# Fitting a nanobody to the strands of a cupin domain

The surface this nanobody covers is a patch of beta strands rich in aromatic and aliphatic side chains. It belongs to the cupin type-2 domain of 5-nitrosalicylic acid 1,2-dioxygenase from Bradyrhizobium sp.

Target sequence: QLIHPGEEVTSHRHNSVALYFIVEGTGELEVEGEVYSYKPFDIMTCPAWSYHAWRATGDKDTLMYVI

Starting nanobody: QVQLVESGGGLVQPGGSLRLSCAASGFPDDPDIDRLMGWFRQAPGQGLEAVAAITVGSGNTYYADSVKGRFTISRDNSKNTLYLQMNSLRAEDTAVYYCAAIAFDPYDYEQEDFYWGQGTLVTVSS

Predicted complex (target, then binder):
């Protein structure tokens, strides 16, 4: 998934927990109202059945992969 | 089918060096897709940590802050082999190191599969 600076991508996963590997970029992950910062090489967890939003708040594109 | 086979782990003293190898096979040869390969590690009692990654087509490299300047990721395209040169090793680098790769389904770009090797143990201890 690629997110340009200043963009927000909203999504939620039904059925299972998802792990996201951040290759590049800095920003925020909001999960059910809680905000977590991400940076390159973080592994972020999104719980099953959660609303979450990715916000690319840094100057670089955010590049991430589901693992 | 994708296969990843790691080698090169072992016991080394602090300050020493090791080179890990990962032989990869079964990846589609698609010049329009920039595959990601990399190394991950898991220390005893710790979660999974990303160490280094490389995009196969473009050759861009990425490193965790904890290893920058000490580790070098590289790839031999002719042998489809991924390397991790580890210099100035520290006790905290002790972990099982895993080679990983992403394979894309060319008919379903939303299907990304991470493939993992079996792991190779690196122990840094005096």
């Amino acid at each position: 998934q690629l997110i340009h600076p200043g963009e927000e991508v909203t999504s939620h996963r039904h059925n299972s927990v998802a792990l996201y590997f951040i290759v590049e970029g800095t920003g925020e992950l909001e999960v059910e109202g809680e905000v977590y910062s991400y940076k390159p090489f973080d592994i972020m967890t999104c719980p099953a059945w959660s609303y979450h939003a990715w916000r690319a708040t840094g100057d670089k594109d955010t590049l991430m992969y589901v693992i | 089918q994708v296969q990843l086979v790691e080698s090169g782990g072992g016991l080394v003293q602090p300050g020493g060096s090791l080179r890990l190898s990962c032989a990869a096979s079964g990846f589609p040869d698609d010049p329009d897709i920039d595959r990601l390969m990399g190394w991950f590690r898991q220390a005893p009692g710790q979660g999974l940590e990303a160490v280094a990654a490389i995009t196969v087509g473009s050759g861009n490299t990425y490193y965790a802050d904890s290893v920058k300047g000490r580790f070098t990721i590289s790839r031999d395209n002719s042998k489809n082999t991924l390397y991790l040169q580890m210099n100035s090793l520290r006790a905290e680098d002790t972990a099982v190191y895993y080679c990983a790769a992403i394979a894309f389904d060319p008919y379903d770009y939303e299907q990304e599969d991470f493939y993992w090797g079996q792991g190779t143990l690196v122990t840094v201890s005096s």

Numbering runs sequentially along each chain rather than following an antibody scheme. Every structure and outcome here is computed, and none is measured.

At the start, the binder's framework residues Phe40, Leu48, Ala50 and Ala64, with Tyr62 from CDR2, cover target Phe21, Val23, Phe41 and Ile43. Leu36 in CDR1 spans target Phe21 and Tyr65. From CDR3, Ile102, Phe104 and Glu112 gather around target Tyr65, while Phe114 rests on target Ile67. Each mutant makes its swaps in the best design so far.

## Leu36Tyr

Adding Leu36Tyr to the binder is predicted to weaken binding, though with some doubt. The leucine touches the rings of target Phe21 and Tyr65, and a bulkier tyrosine may not fit there. The mutant has no reliable modelled pose to check this against, and leucine stays.

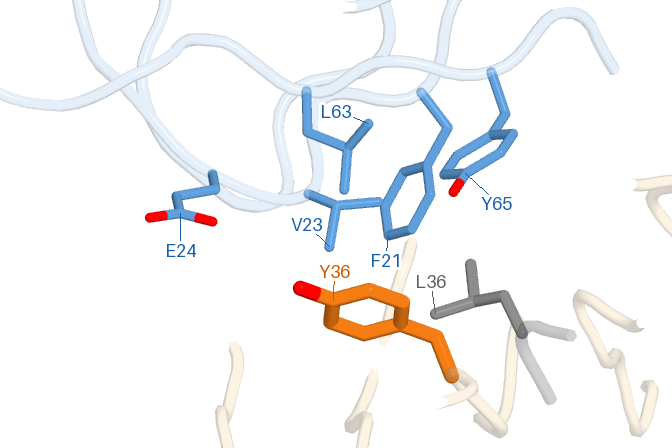
Leu36Tyr, with the old side chain in gray, the new one in orange, and target Phe21, Val23, Glu24, Leu63 and Tyr65 in blue. Each close-up shows one of several predicted models, with close polar atoms joined by dashes; some don't hold up in repeat predictions, and the text doesn't count them.

## Leu36His/Ile102His

Leu36His/Ile102His weakens predicted binding. Both original side chains lie against target Tyr65, so polar histidines plausibly make poorer partners for its ring. The binder's placement is uncertain, and neither swap can be blamed alone. Both are dropped.

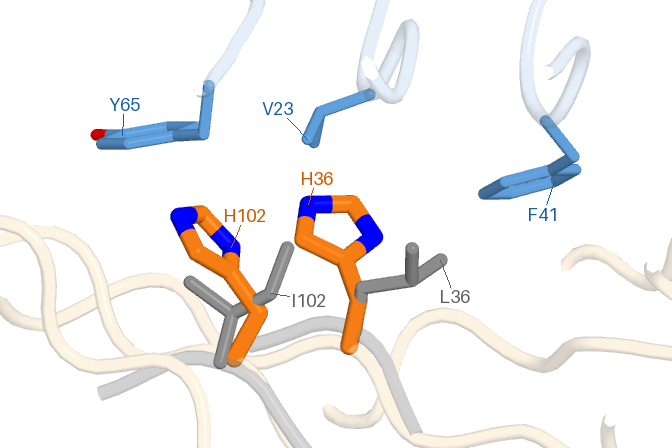
Leu36His/Ile102His near target Val23, Phe41 and Tyr65, with the old binder laid onto the new pose.

## Leu36Ile

The Leu36Ile form is expected to grip the target about as tightly as the starting design. Isoleucine keeps leucine's size and greasiness but branches closer to the backbone. The pose is too uncertain to say whether it still reaches target Phe21 and Tyr65, and leucine is retained.

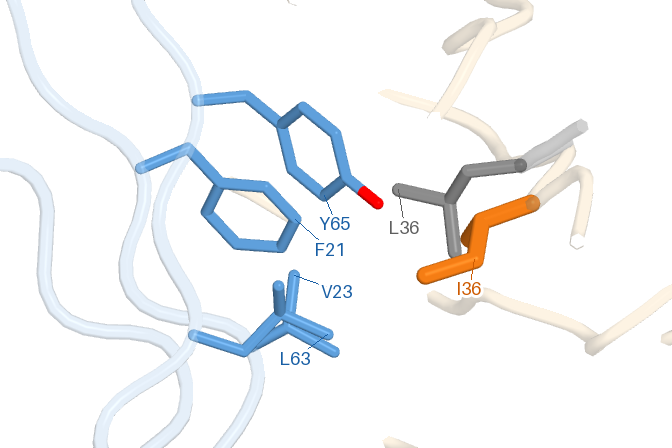
Leu36Ile beside target Phe21, Val23, Leu63 and Tyr65.

## Thr55Ile

For Thr55Ile, predicted affinity goes sharply up, making this the best design so far. Neither side chain at this CDR2 position keeps a steady contact with the target, so direct packing does not explain the gain.

Elsewhere, binder Phe40 reaches target Ile67, and CDR3 residues Tyr109 and Gln111 settle on target Leu63 and Tyr65, respectively. Binder Leu36 leaves target Phe21. Trading a hydroxyl for more hydrocarbon may alter how the loops sit.

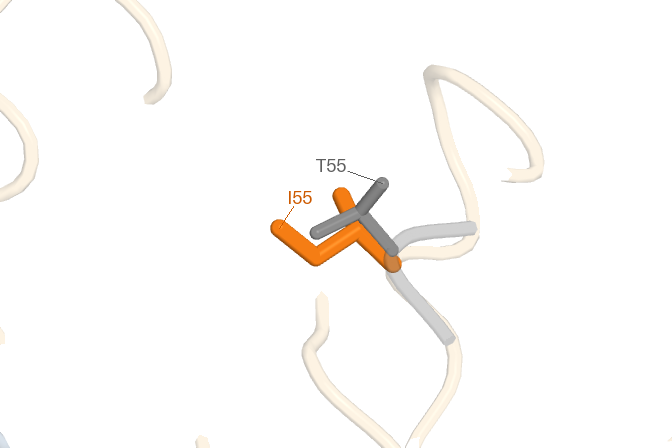
Thr55Ile, with no target residue close enough to draw.

## Phe104Tyr

Modelled binding by the Phe104Tyr mutant probably trails that of the best design so far. The CDR3 ring still lies on target Tyr65 and now hydrogen bonds to it. Other contacts shuffle, with binder Ile102 gaining target Ile67 as binder Phe40 loses it. The new bond may not repay the cost of taking a hydroxyl out of water, and phenylalanine stays.

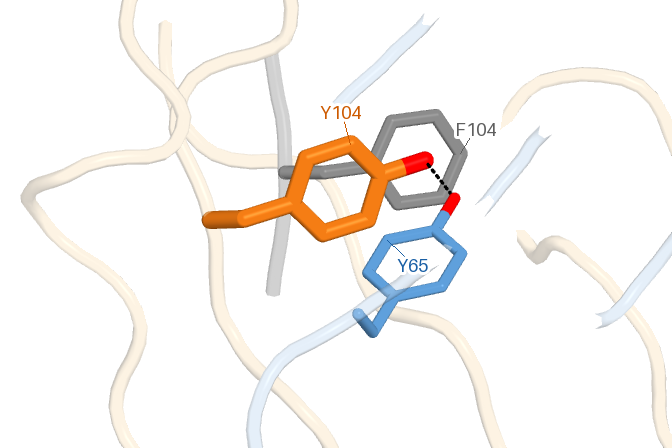
Phe104Tyr beside target Tyr65.

## Phe104Val

With Phe104Val, the binder's computed affinity falls. Valine loses the contact with target Tyr65, and binder Tyr109 slips off target Leu2. A short, branched side chain seems a poor substitute for a broad ring, and the swap is dropped.

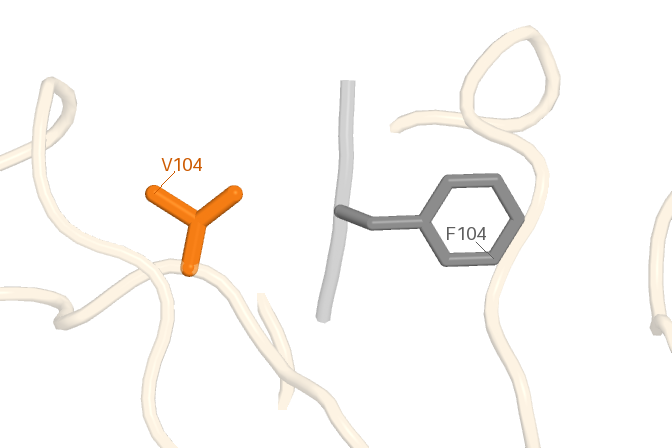
Phe104Val, with the old binder laid onto the new pose and no target residue near enough to draw.

## Leu36Ile on the Ile55 design

Adding Leu36Ile to this version should make binding far weaker, according to the prediction. Leucine now touches target Val23 and Tyr65, whereas the mutant finds no dependable pose and is discarded. A swap that looks neutral in one background can be costly in another.

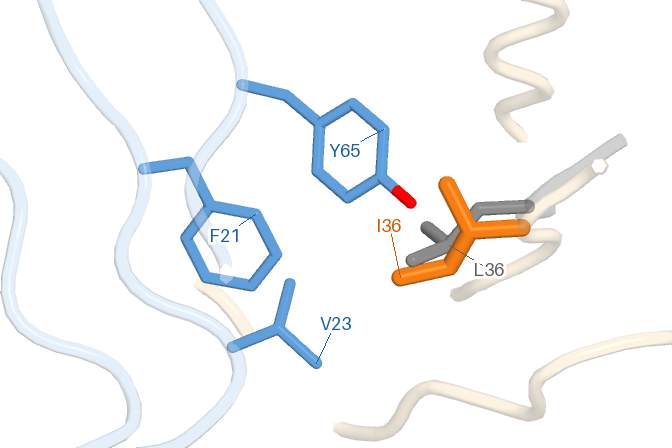
Leu36Ile near target Phe21, Val23 and Tyr65.

## Phe114Arg

Phe114Arg improves predicted binding and joins Ile55 in the best design so far. In CDR3, phenylalanine touches only target Ile67. Arginine lies along target Val66 and Ile67 and hydrogen bonds to the latter's backbone, so its flexible stem and polar tip may suit this end of the chain better than a rigid ring. Binder Ala53, Tyr109 and Trp116 also pick up target Phe21, Gln1 and Ile67, respectively.

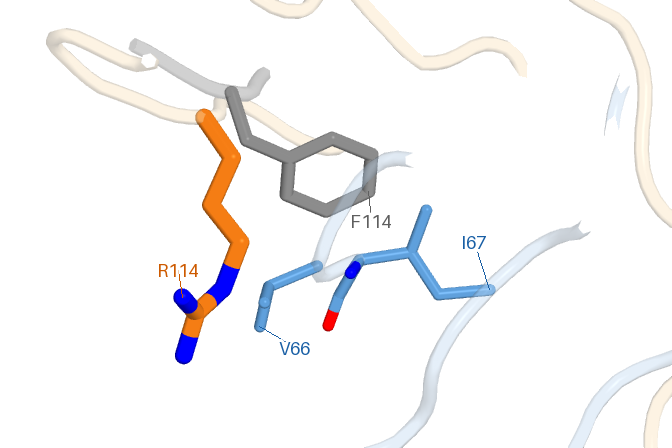
Phe114Arg beside target Val66 and Ile67.

## Pro106Ile/Arg114Phe

The Pro106Ile/Arg114Phe form is predicted to grip less tightly. Restoring phenylalanine gives up target Val66 and the backbone bond to target Ile67, consistent with the previous mutant. Binder position 106 has no lasting contact either way, although removing proline could loosen CDR3. Neither swap is kept.

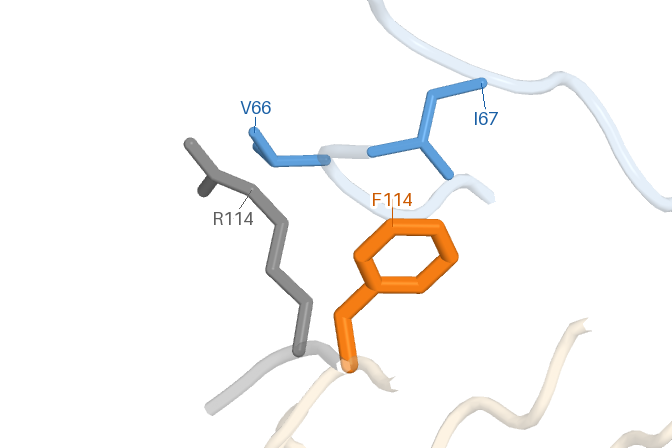
Arg114Phe beside target Val66 and Ile67.

## Leu36Ile on the Ile55/Arg114 design

For Leu36Ile in this background, computed affinity goes sharply down. Isoleucine holds target Tyr65 but loses target Val23. Binder Phe40, Ala53 and Ala64 also lose target Ile67, Phe21 and Phe41, respectively, suggesting that the changed shape unsettles the wider interface here. Leucine stays.

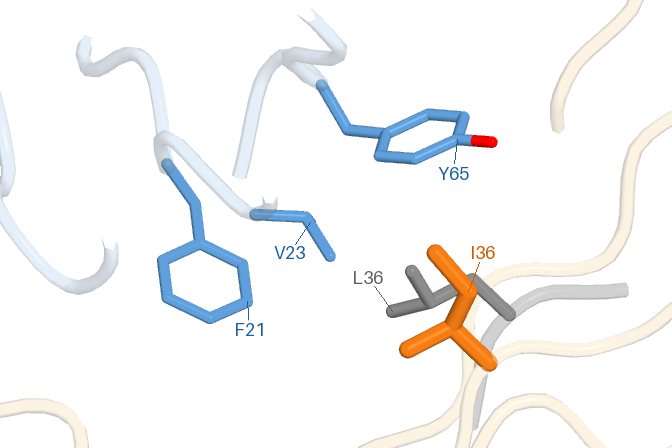
Leu36Ile with target Phe21, Val23 and Tyr65.

## Ile55Phe/Arg114Trp

Predicted binding by Ile55Phe/Arg114Trp falls far behind the best design so far. Binder Ile55 only grazes target Leu63 and Tyr65, while phenylalanine presses on both. Tryptophan reaches target Phe21 and Ile67 and bonds to the backbone of target Val66.

However, binder Phe104 loses target Tyr65, and binder Phe40 loses target Ile67. The added rings may win their contacts by displacing others, and the pair is dropped.

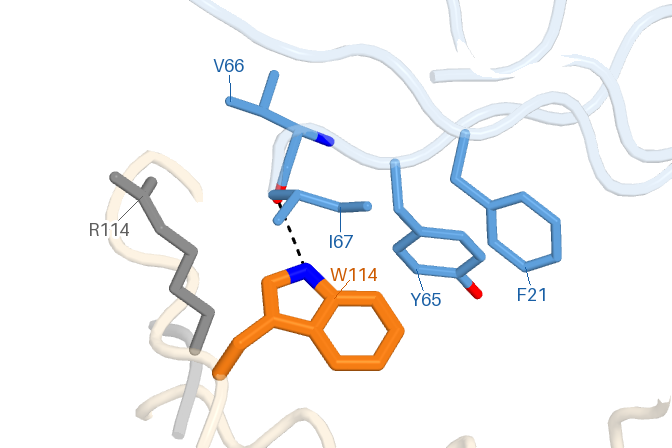
Arg114Trp among target Phe21, Tyr65, Val66 and Ile67.

## Phe104Lys

With Phe104Lys, the binder's expected affinity falls. Lysine fails to hold target Tyr65, and binder Tyr109 lets go of target Gln1, Leu2 and Leu63. A new backbone hydrogen bond from binder Asp34 to target Tyr65 apparently cannot compensate. Phenylalanine stays.

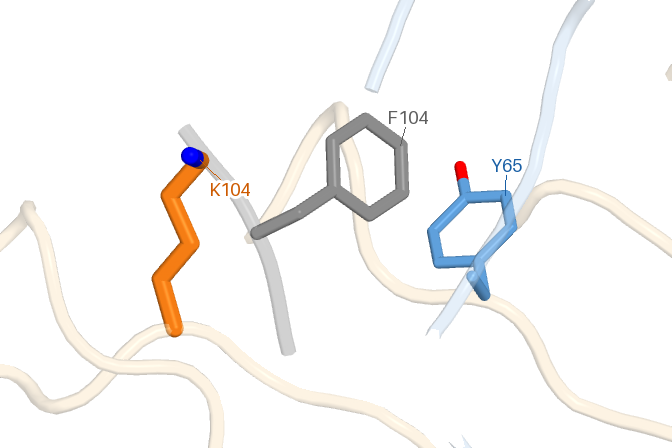
Phe104Lys near target Tyr65.

## Tyr62Met

Adding Tyr62Met should leave predicted binding about the same. Methionine keeps target Phe41 but loses target Val23, while binder Ala53 shifts from target Phe21 to Phe41. A flexible hydrophobic chain seems an adequate substitute at this CDR2 position, but without a gain, tyrosine is retained.

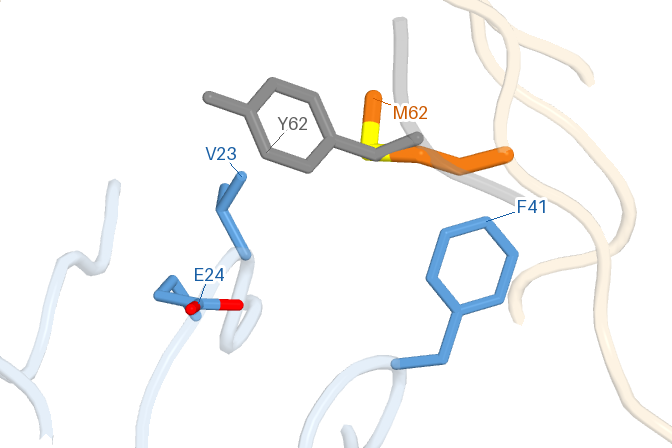
Tyr62Met beside target Val23, Glu24 and Phe41.

## Gln111Trp/Arg114Leu

Gln111Trp/Arg114Leu greatly weakens modelled binding. Binder Gln111 lies against target Tyr65 and Val66 and hydrogen bonds to the Val66 backbone, and tryptophan sustains none of this. Leucine keeps only the packing against target Ile67. Binder Glu112 takes up a bond to target Val66, apparently too little to offset the combined losses, and both swaps are dropped.

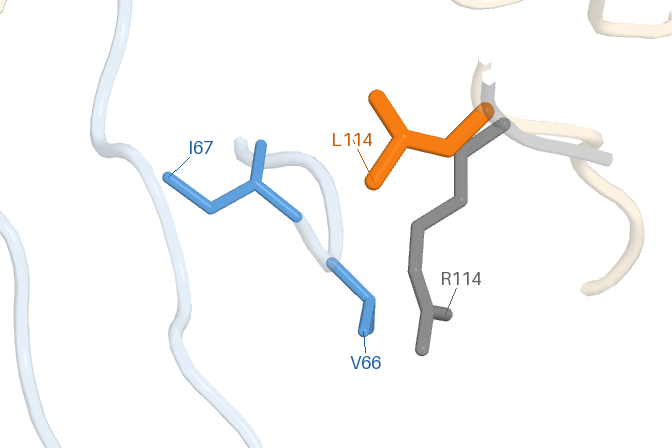
Arg114Leu beside target Val66 and Ile67.

## Tyr62Met/Gln111Ile

The Tyr62Met/Gln111Ile form is predicted to grip far less tightly and is set aside. Methionine covers target Val23 and Phe41, but isoleucine loses glutamine's packing and has no side-chain amide to bond with target Val66. Since Tyr62Met alone is about neutral, Gln111Ile is the likelier cause.

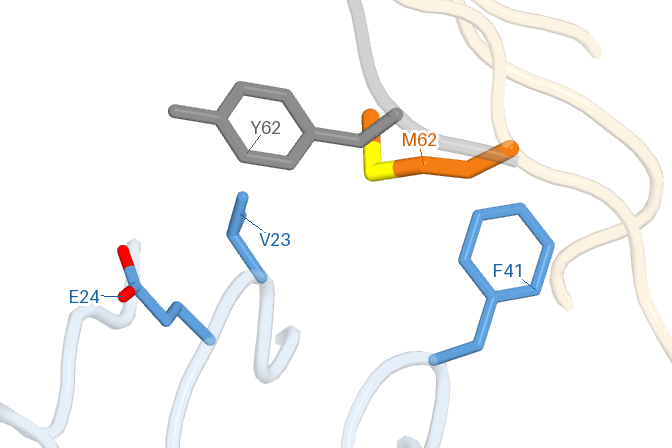
Tyr62Met near target Val23, Glu24 and Phe41.

## Leu36Ile/Arg114Ala

For Leu36Ile/Arg114Ala, predicted affinity goes up, and this becomes the best design so far. Isoleucine keeps target Tyr65 and loses target Val23. Alanine still touches target Ile67 but gives up the backbone bond and target Val66.

These contacts do not explain the gain. Leu36Ile alone fares much worse in the same background, so the small alanine may let the binder settle in a way that accommodates isoleucine. Arg114Ala is not tested alone, however, and the credit belongs to the pair.

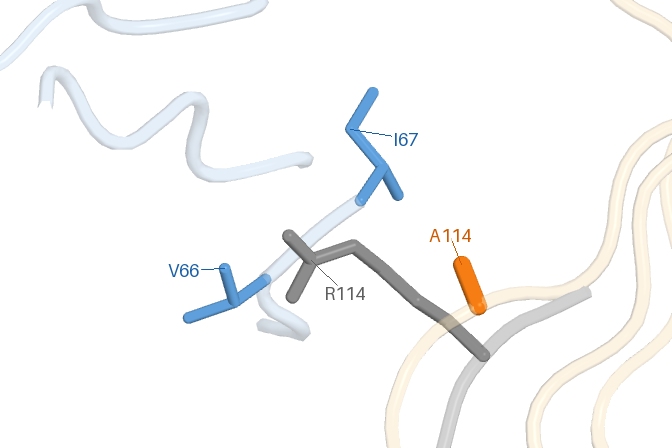
Arg114Ala beside target Val66 and Ile67.

## Ala103Val

Computed binding by the Ala103Val mutant lags far behind the best design so far. Neither residue makes a stable target contact, but the position lies between binder Ile102 and Phe104, which both touch target Tyr65. Extra bulk may distort CDR3, which would fit binder Tyr109 leaving target Gln1 and Leu2. Alanine stays.

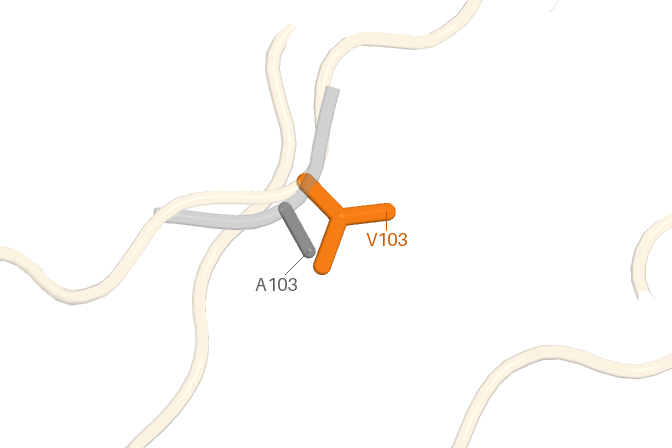
Ala103Val, with no target residue close enough to show.

## Tyr62Met/Phe104Lys

With Tyr62Met/Phe104Lys, predicted affinity drops steeply. Methionine maintains contact with target Val23 and Phe41, while lysine again misses target Tyr65. The single swaps, made in an earlier background, point to lysine as the main problem. Neither is kept.

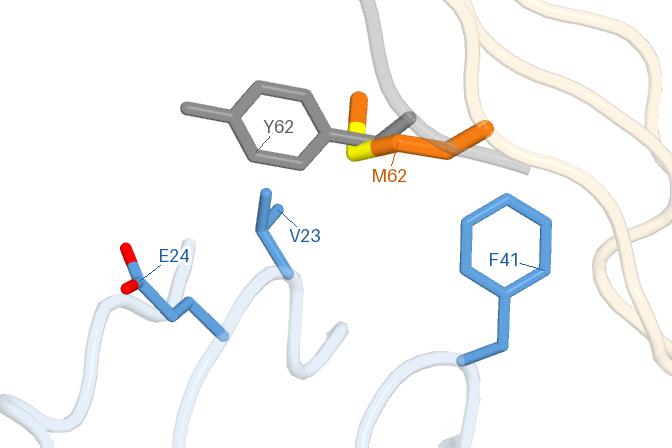
Tyr62Met with target Val23, Glu24 and Phe41.

## Tyr62Ile/Phe104Val

Adding Tyr62Ile/Phe104Val is expected to make binding far weaker. Isoleucine holds target Phe41 but not Val23. Valine does touch target Tyr65 this time, yet binder Tyr109 loses target Gln1 and Leu2. The smaller side chains probably cover this surface less well than the rings, and the pair is dropped.

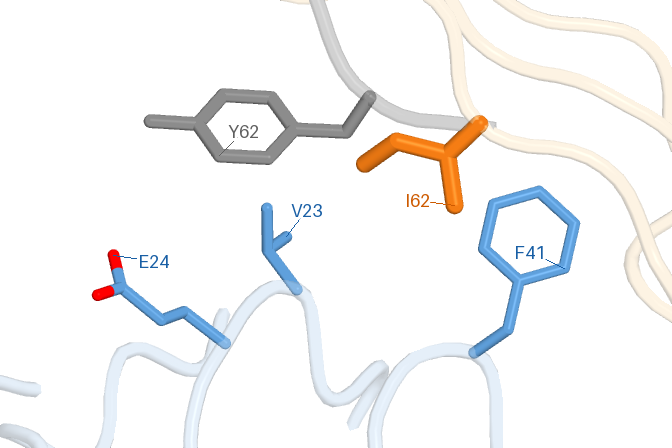
Tyr62Ile beside target Val23, Glu24 and Phe41.

## The final design: Leu36Ile/Thr55Ile/Phe114Ala

The best design overall is the one reached with Leu36Ile/Arg114Ala, which also carries Thr55Ile. It is predicted to bind far better than the starting nanobody, and its interface is modelled with confidence.

Final sequence: QVQLVESGGGLVQPGGSLRLSCAASGFPDDPDIDRIMGWFRQAPGQGLEAVAAIIVGSGNTYYADSVKGRFTISRDNSKNTLYLQMNSLRAEDTAVYYCAAIAFDPYDYEQEDAYWGQGTLVTVSS

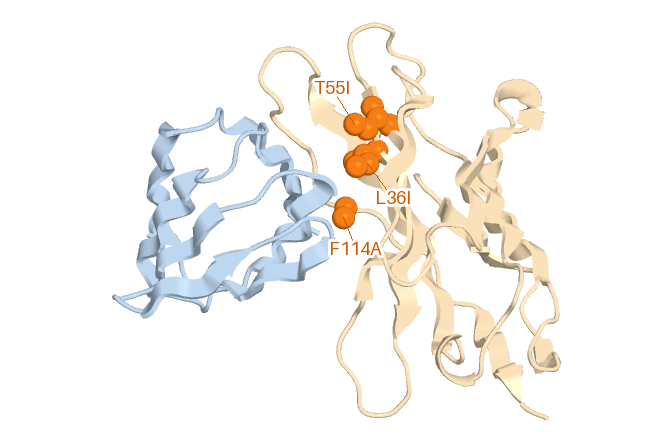
The final complex, with the target in pale blue, the binder in pale orange and the side chains changed from the start as orange spheres.

## What this target wants

The predictions favor broad hydrophobic cover over target Phe21, Val23, Phe41 and Ile43, supplied by binder Phe40, Leu48, Ala50, Ala53, Tyr62 and Ala64. Methionine is tolerated at position 62.

Around target Tyr65, they favor a binder that keeps Ile102, a plain phenyl ring at 104, and glutamine at 111 to bond with the backbone of target Val66. Binder Tyr109 extends the interface over target Gln1, Leu2 and Leu63, while binder Phe40, Ala114 and Trp116 meet target Ile67.

In the binder, isoleucine is favored over threonine at 55 despite little direct contact. Positions 36 and 114 are best chosen together: leucine does well with arginine, and isoleucine with alanine does better.

The predictions argue against replacing binder Phe104 or Gln111, enlarging Ala103 to valine, adding large rings at 55 and 114 together, or combining Ile36 with a bulky residue at 114 once Ile55 is present. More tentatively, they also disfavor polar rings at 36.